Designing a minibinder against a lipocalin-like protein from Bacteroidota

How can a small helical protein grip a surface where greasy side chains lie among negative charges? The target, a lipocalin-like domain-containing protein from Bacteroidota, poses this problem with glutamate-rich strands and a leucine-rich helical stretch. Burying hydrophobic groups is generally favorable, but taking water from a charge is costly unless a partner replaces it.

Target sequence: MNKYYIILLALALPLVFSSCSKDKEDLLQGTWERVNVENINDPYSYEWVFNEGELTMYRRLKSDPSVFNVTDRGFYLLENTPLKTTLQLVETSNEVWNEKWDVVKLDDGQLIIKLDIVGGIIMREFVKKI

Starting binder, 66 residues in three helices: DEEERRELIRALRELVEAAREDEDDPELREEYDWLLRRLRFIGEEAPEEDFGRIFAQAIRKFERLQ

Predicted complex (target, then binder):
Amino acid sequence: MNKYYIILLALALPLVFSSCSKDKEDLLQGTWERVNVENINDPYSYEWVFNEGELTMYRRLKSDPSVFNVTDRGFYLLENTPLKTTLQLVETSNEVWNEKWDVVKLDDGQLIIKLDIVGGIIMREFVKKI
Amino acid sequence: DEEERRELIRALRELVEAAREDEDDPELREEYDWLLRRLRFIGEEAPEEDFGRIFAQAIRKFERLQ
């Protein structure tokens, strides 16, 4: 291992502390299934995995869950202000997602995000996968 | 304090770039490229109060790739 990595780690240790958004960040971690009511005959389920700032999107075959693949990647920032909680997504391949979404609900089983647009509201629902 | 954050980002970016240049596995090279894009986002967009947590996540990612 290069000794620069050891030095960088030592310099970074004082920065490893957070308190305000930790509980919501912990709730977000893991695998979420995107609710898809538009096509019940879709042979695939669609999953989003949030892990330490990285978002990975998967497609999984319903008839054989061992068959799956990554369909997209991105980064996220969960921000909790006095006014609201937001989930910012960036660097996905689909520009519709690359926005600062309002978090309507986030608990141990449900994630609901919305985006105010001209002419309406886009709302997306996810359920925690067990 | 902003200058210090920029220096930390620059230092990690240089380490990642060096690791990427020495890496022959195309999948690992792609992971290093992804981490470099993440560092750009952190430097440009991360709120000051979240920097320590977000930067630590990037450090941990780099460690896992080693």

All structures and binding effects here are model predictions, not experimental findings. Each step alters the running best, and residues belong to the binder unless marked as the target's.

1. What happens on changing leucine 15 to threonine and glutamine 57 to asparagine? Result: predicted affinity falls, and the starting design remains the running best. In helix 1, Leu15 rests against target Tyr4, which the smaller, more polar threonine only grazes. Position 57 keeps its contact with target Glu52, so lost hydrophobic packing is a plausible cause.

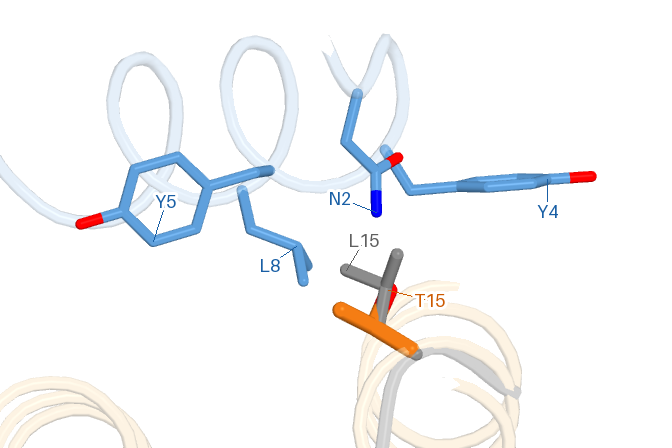
Leucine 15 to threonine, with the old side chain gray, the new one orange, and target Asn2, Tyr4, Tyr5 and Leu8 blue. Only one of the repeated predictions is pictured each time, with dashes for its possible hydrogen bonds; the text goes by what most predictions agree on, which may be fewer bonds.

2. How does the design respond to leucine 12 to phenylalanine with glycine 52 to proline? Result: the modelled interface improves greatly, and both substitutions are carried forward. The contacts do not explain this. Phe12 gives up leucine's packing against target Leu8, while Pro52, like glycine, only brushes target Leu15. Proline may stiffen the early part of helix 3, but neither substitution is tested alone.

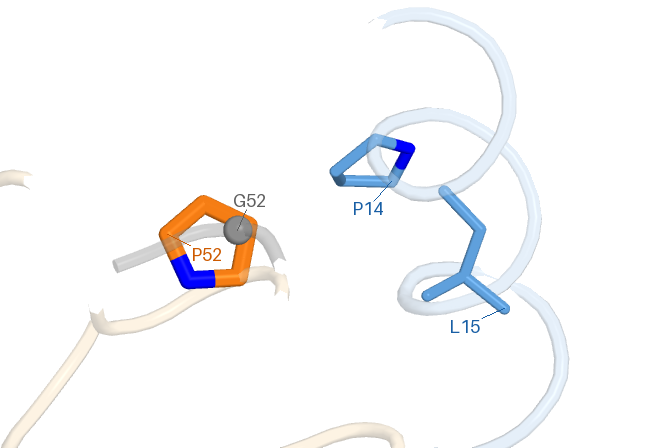
Glycine 52 to proline, near target Pro14 and Leu15.

3. What follows from glutamate 31 to aspartate, isoleucine 59 to valine and arginine 60 to alanine? Result: the design is predicted to bind much more weakly. All three side chains shorten. Position 31 loses its salt bridge to target Arg73, position 59 its packing against target Leu8 and Leu11, and position 60 its salt bridge to target Glu52. Any of these losses could contribute.

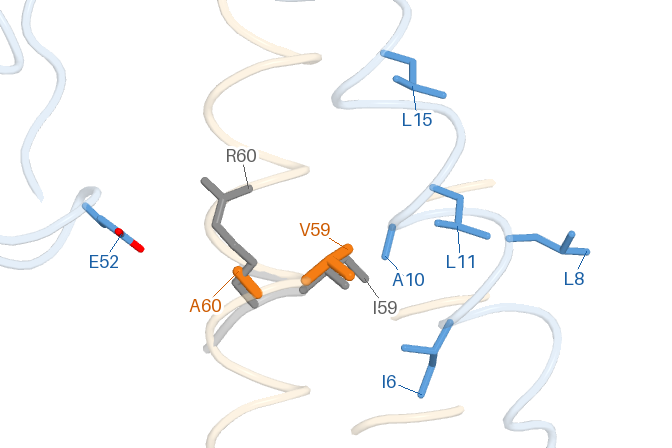
Isoleucine 59 to valine and arginine 60 to alanine, with target Leu8, Leu11 and Glu52.

4. What about leucine 15 to methionine, arginine 37 to glutamate and isoleucine 59 to valine? Result: predicted affinity decreases. In helix 2, Arg37 pairs with target Glu91, and glutamate puts a like charge there instead, which probably repels. Packing against target Tyr4, Leu8 and Leu11 also fades and the binder shifts, so the charge reversal may not act alone.

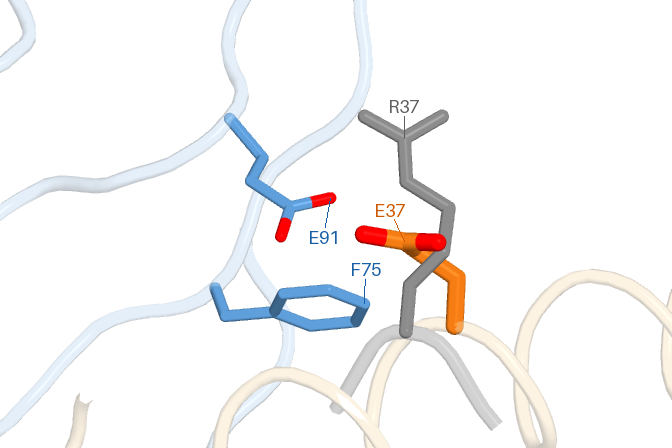
Arginine 37 to glutamate, beside target Phe75 and Glu91.

5. Where do leucine 8 to lysine and glutamate 63 to methionine lead? Result: predicted affinity is about the same, and the running best stays. Both positions lie at the fringe of the interface. Lys8 skims target Leu11, as leucine does, along with target Pro14, and Met63 only just reaches target Leu8.

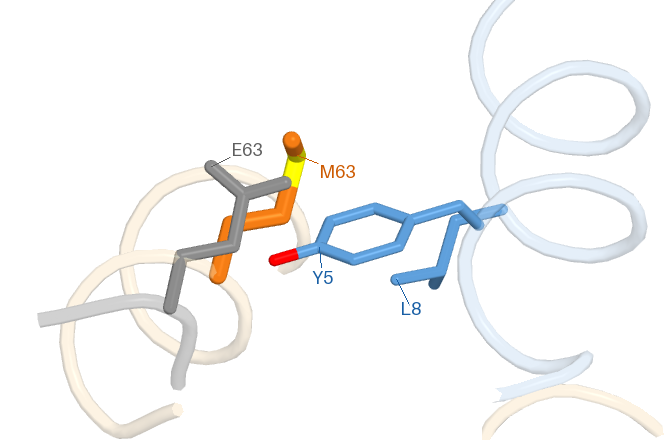
Glutamate 63 to methionine, with target Tyr5 and Leu8.

6. What comes of leucine 8 to arginine with arginine 53 to leucine? Result: the modelled interface deteriorates sharply. In helix 3, Arg53 forms a salt bridge with target Glu25 and a hydrogen bond to the backbone of target Leu78, and leucine can make neither. That loss appears to outweigh new contacts, including Arg8 against target Pro14 and a salt bridge from Asp22 to target Lys3.

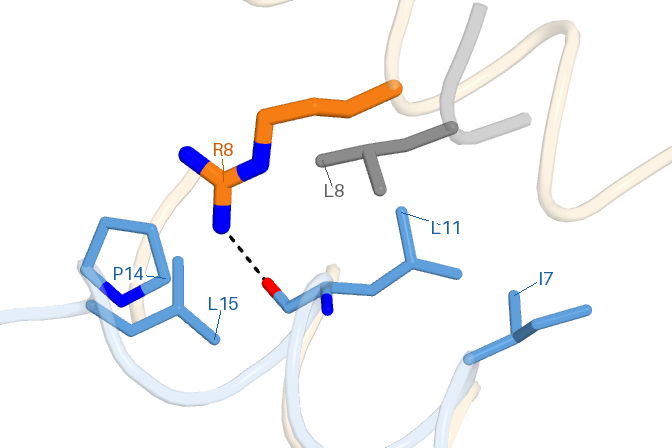
Leucine 8 to arginine, near target Ile7, Leu11, Pro14 and Leu15.

7. How do glutamate 14 to glutamine, arginine 38 to lysine and phenylalanine 55 to tyrosine fare? Result: by the model, the design is far less likely to bind. Lys38 keeps arginine's hydrogen bond to the backbone of target Glu52 and its contact with target Phe75, but loses target Gly53 and the salt bridge to target Glu54. Tyr55 gains contacts with target Leu11 and Leu15, and position 14 stays off the interface. Arginine's broad guanidinium group may therefore offer more than charge alone.

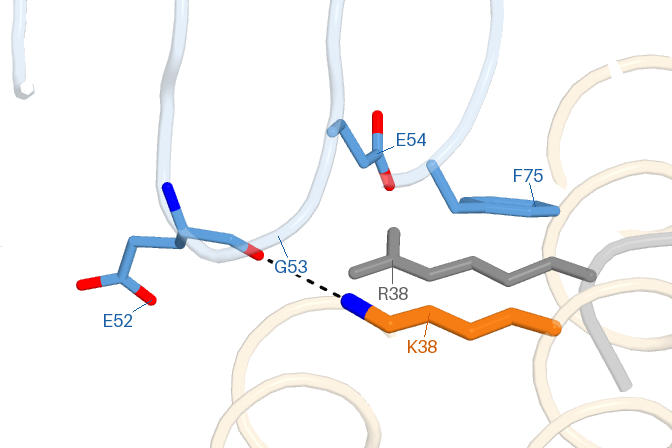
Arginine 38 to lysine, with target Glu52, Gly53, Glu54 and Phe75.

8. What is the effect of leucine 8 to phenylalanine, arginine 40 to glutamine and glutamate 49 to aspartate? Result: predicted affinity falls steeply. Positions 8 and 40 lose only glancing contacts with target Leu11 and Glu91, and Asp49 escapes the like charge of target Glu79. These changes do not account for so large a fall.

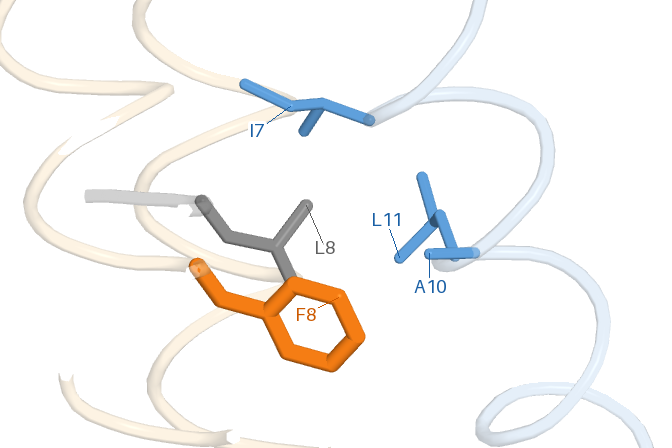
Leucine 8 to phenylalanine, near target Ile7, Ala10 and Leu11.

9. What if leucine 8 to arginine and arginine 53 to leucine are joined by arginine 38 to tyrosine? Result: binding is much less likely, by the model. The binder cannot be placed reliably, so its new contacts are unknown. Removing the arginines that pair with target Glu54 and Glu25 is a reasonable explanation.

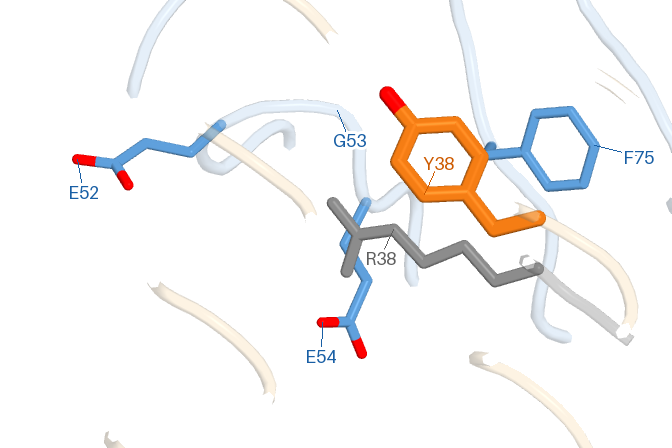
Arginine 38 to tyrosine, with target Glu52, Gly53, Glu54 and Phe75.

10. What do glutamate 14 to phenylalanine and arginine 53 to histidine do? Result: the modelled interface holds roughly level, and neither substitution is kept. Position 14 still has no lasting target contact. His53 replaces arginine's salt bridge to target Glu25 with a hydrogen bond and packing, and Gln57 also bonds to that glutamate. Set beside step 6, this suggests that a polar partner can suffice here.

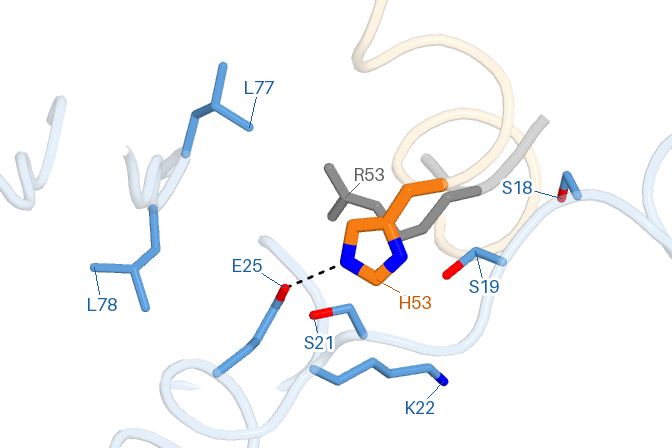
Arginine 53 to histidine, near target Ser19, Glu25, Leu77 and Leu78.

11. And if glutamate 14 to phenylalanine comes with phenylalanine 41 to glutamine? Result: predicted affinity decreases greatly. No dependable binding arrangement emerges. Phe41, in helix 2, covers target Leu77 and Val90, a hydrophobic patch poorly suited to an amide. Since Phe14 is tolerated in step 10, Gln41 is the likelier cause.

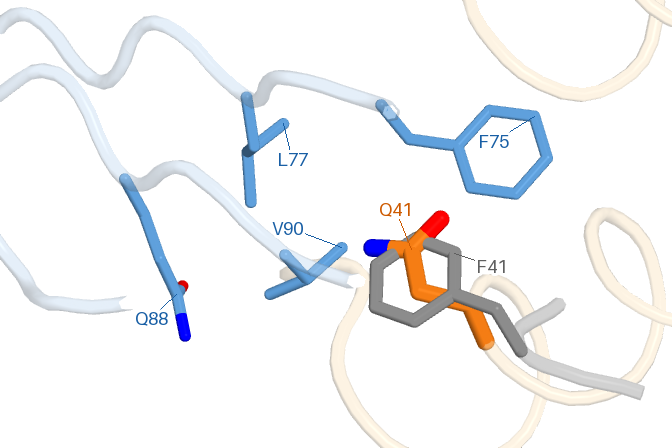
Phenylalanine 41 to glutamine, with target Phe75, Leu77, Gln88 and Val90.

12. What happens with alanine 11 to tyrosine, phenylalanine 41 to tyrosine and glutamine 57 to tyrosine? Result: weaker binding is predicted. Tyr11 gains contact with target Tyr4, and Tyr57 stays against target Glu52. Tyr41 keeps target Val90 but loses target Leu77, perhaps because its hydroxyl fits the greasy patch poorly.

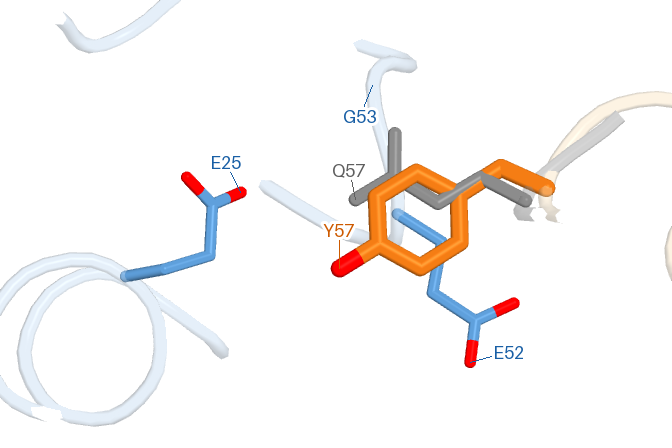
Glutamine 57 to tyrosine, beside target Glu25, Glu52 and Gly53.

13. How does the binder take phenylalanine 55 to tryptophan and arginine 60 to tryptophan? Result: it is far less likely to bind, by the model. Its placement becomes uncertain. Trp60 cannot reproduce the salt bridge to target Glu52, also lost in step 3. Phe55 has no stable target contact in the running best, though extra bulk there might disturb the helices.

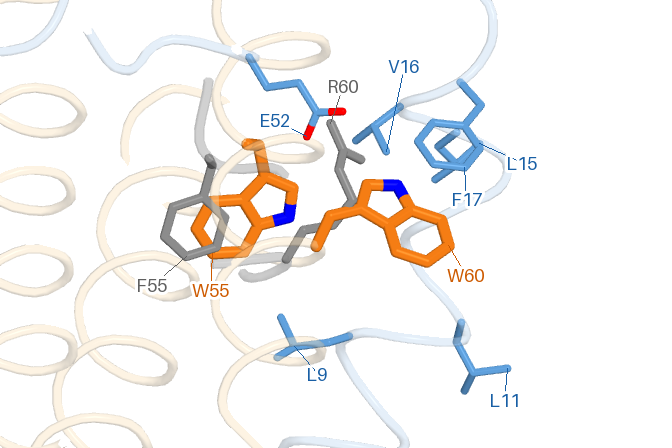
Phenylalanine 55 to tryptophan and arginine 60 to tryptophan, with target Leu11, Leu15 and Glu52.

14. What follows from leucine 15 to tryptophan, arginine 37 to asparagine and isoleucine 59 to tryptophan? Result: the modelled interface deteriorates. Trp15 still meets target Tyr4, but the short, neutral Asn37 loses the salt bridge to target Glu91, and Trp59 lets go of target Leu8 and Leu11. As in step 4, these effects cannot be separated.

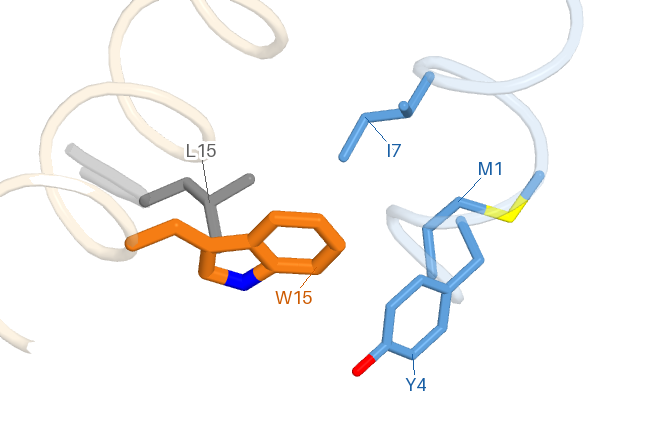
Leucine 15 to tryptophan, near target Met1, Tyr4 and Ile7.

15. What comes of tryptophan 34 to arginine, aspartate 50 to glutamate and glutamine 57 to phenylalanine? Result: the design is predicted to bind more tightly and becomes the running best. Like tryptophan, Arg34 lies against target Arg73 and Phe75, and despite the neighboring positive charge it adds a salt bridge to target Glu54. The longer Glu50 hydrogen-bonds to target Ser21 while staying near target Glu79. Phe57 spreads from target Glu52 to target Glu25 as well. Each may contribute.

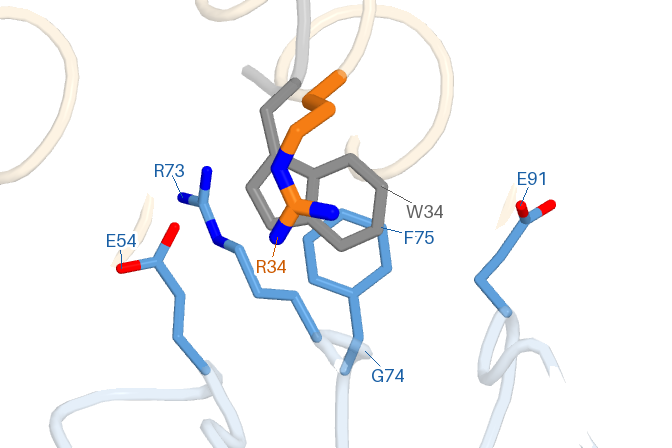
Tryptophan 34 to arginine, with target Glu54, Arg73, Gly74 and Phe75.

16. What about aspartate 22 to glutamate with alanine 56 to methionine? Result: predicted affinity is essentially unchanged, and the pair is not kept. Neither position holds a target contact before or after, which fits that outcome.

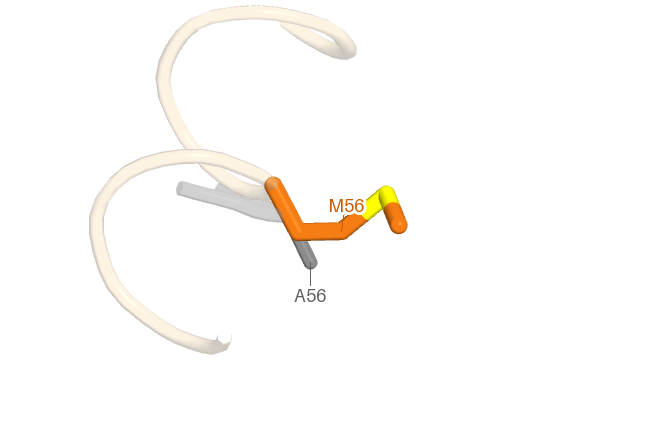
Alanine 56 to methionine, with no target residue near enough to draw.

17. Where do arginine 5 to glycine, phenylalanine 12 to leucine and leucine 28 to lysine lead? Result: predicted affinity falls sharply. The model finds no reliable placement, although none of the original residues steadily touches the target. The cause may lie in the fold, since glycine tends to weaken helices and lysine could disrupt hydrophobic packing.

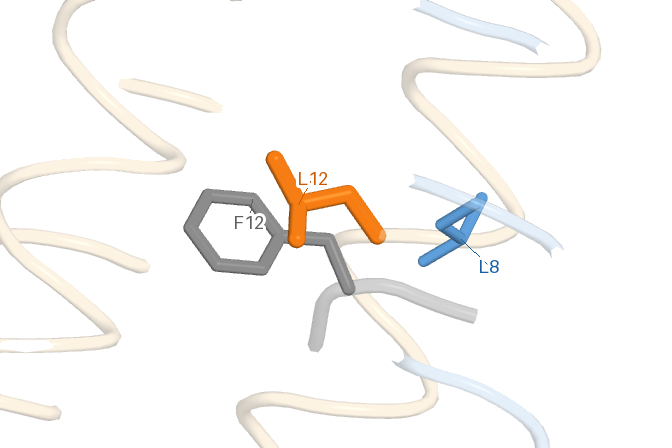
Phenylalanine 12 to leucine, with target Leu8.

18. What if phenylalanine 12 to leucine is paired with isoleucine 54 to alanine? Result: the design is about as likely to bind, by the model, and the running best stays. Ala54 retains little of isoleucine's contact with target Leu77. The binder shifts, losing the Arg34 salt bridge but linking Arg53 to target Asp23 and Glu50 to the backbone of target Asn80, which may compensate. Leu12 being tolerated here points toward the other two substitutions in step 17.

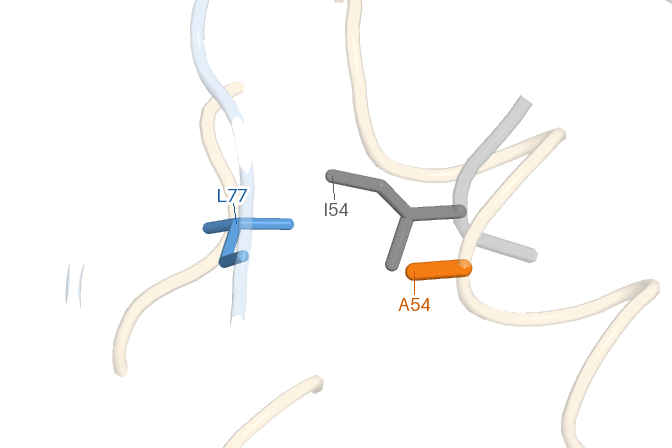
Isoleucine 54 to alanine, beside target Leu77.

The best design overall comes from step 15 and carries Phe12, Arg34, Glu50, Pro52 and Phe57. Its interface is modelled with confidence, and it is predicted to bind much more tightly than the start.

Final sequence: DEEERRELIRAFRELVEAAREDEDDPELREEYDRLLRRLRFIGEEAPEEEFPRIFAFAIRKFERLQ

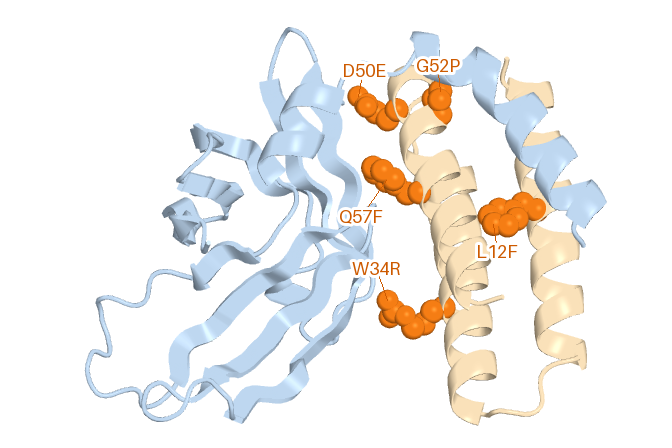
The whole final complex, with the target pale blue, the binder pale orange, and side chains that differ from the start as orange spheres.

The predictions favor a binder whose helices 2 and 3 meet the target's glutamates with long, positive side chains. Arg34, Arg38 and Lys61 pair with target Glu54, Arg37 with target Glu91, and Arg60 and Arg64 with target Glu52, while Glu31 answers target Arg73. Position 53 appears to need a polar partner for target Glu25, either arginine or histidine. Among these charges, phenylalanine is favored at 41, over target Leu77 and Val90, whereas position 54 seems more forgiving. Pro52, Glu50 and Phe57 belong to favored combinations, though their separate worth is unknown.

Because substitutions come in groups, the cautions are inferences too. The predictions favor keeping the salt-bridging arginines over neutralizing or reversing them, apart from histidine at 53. They also argue against lysine at 38, polar groups at 41, and substitutions that might loosen the helical fold.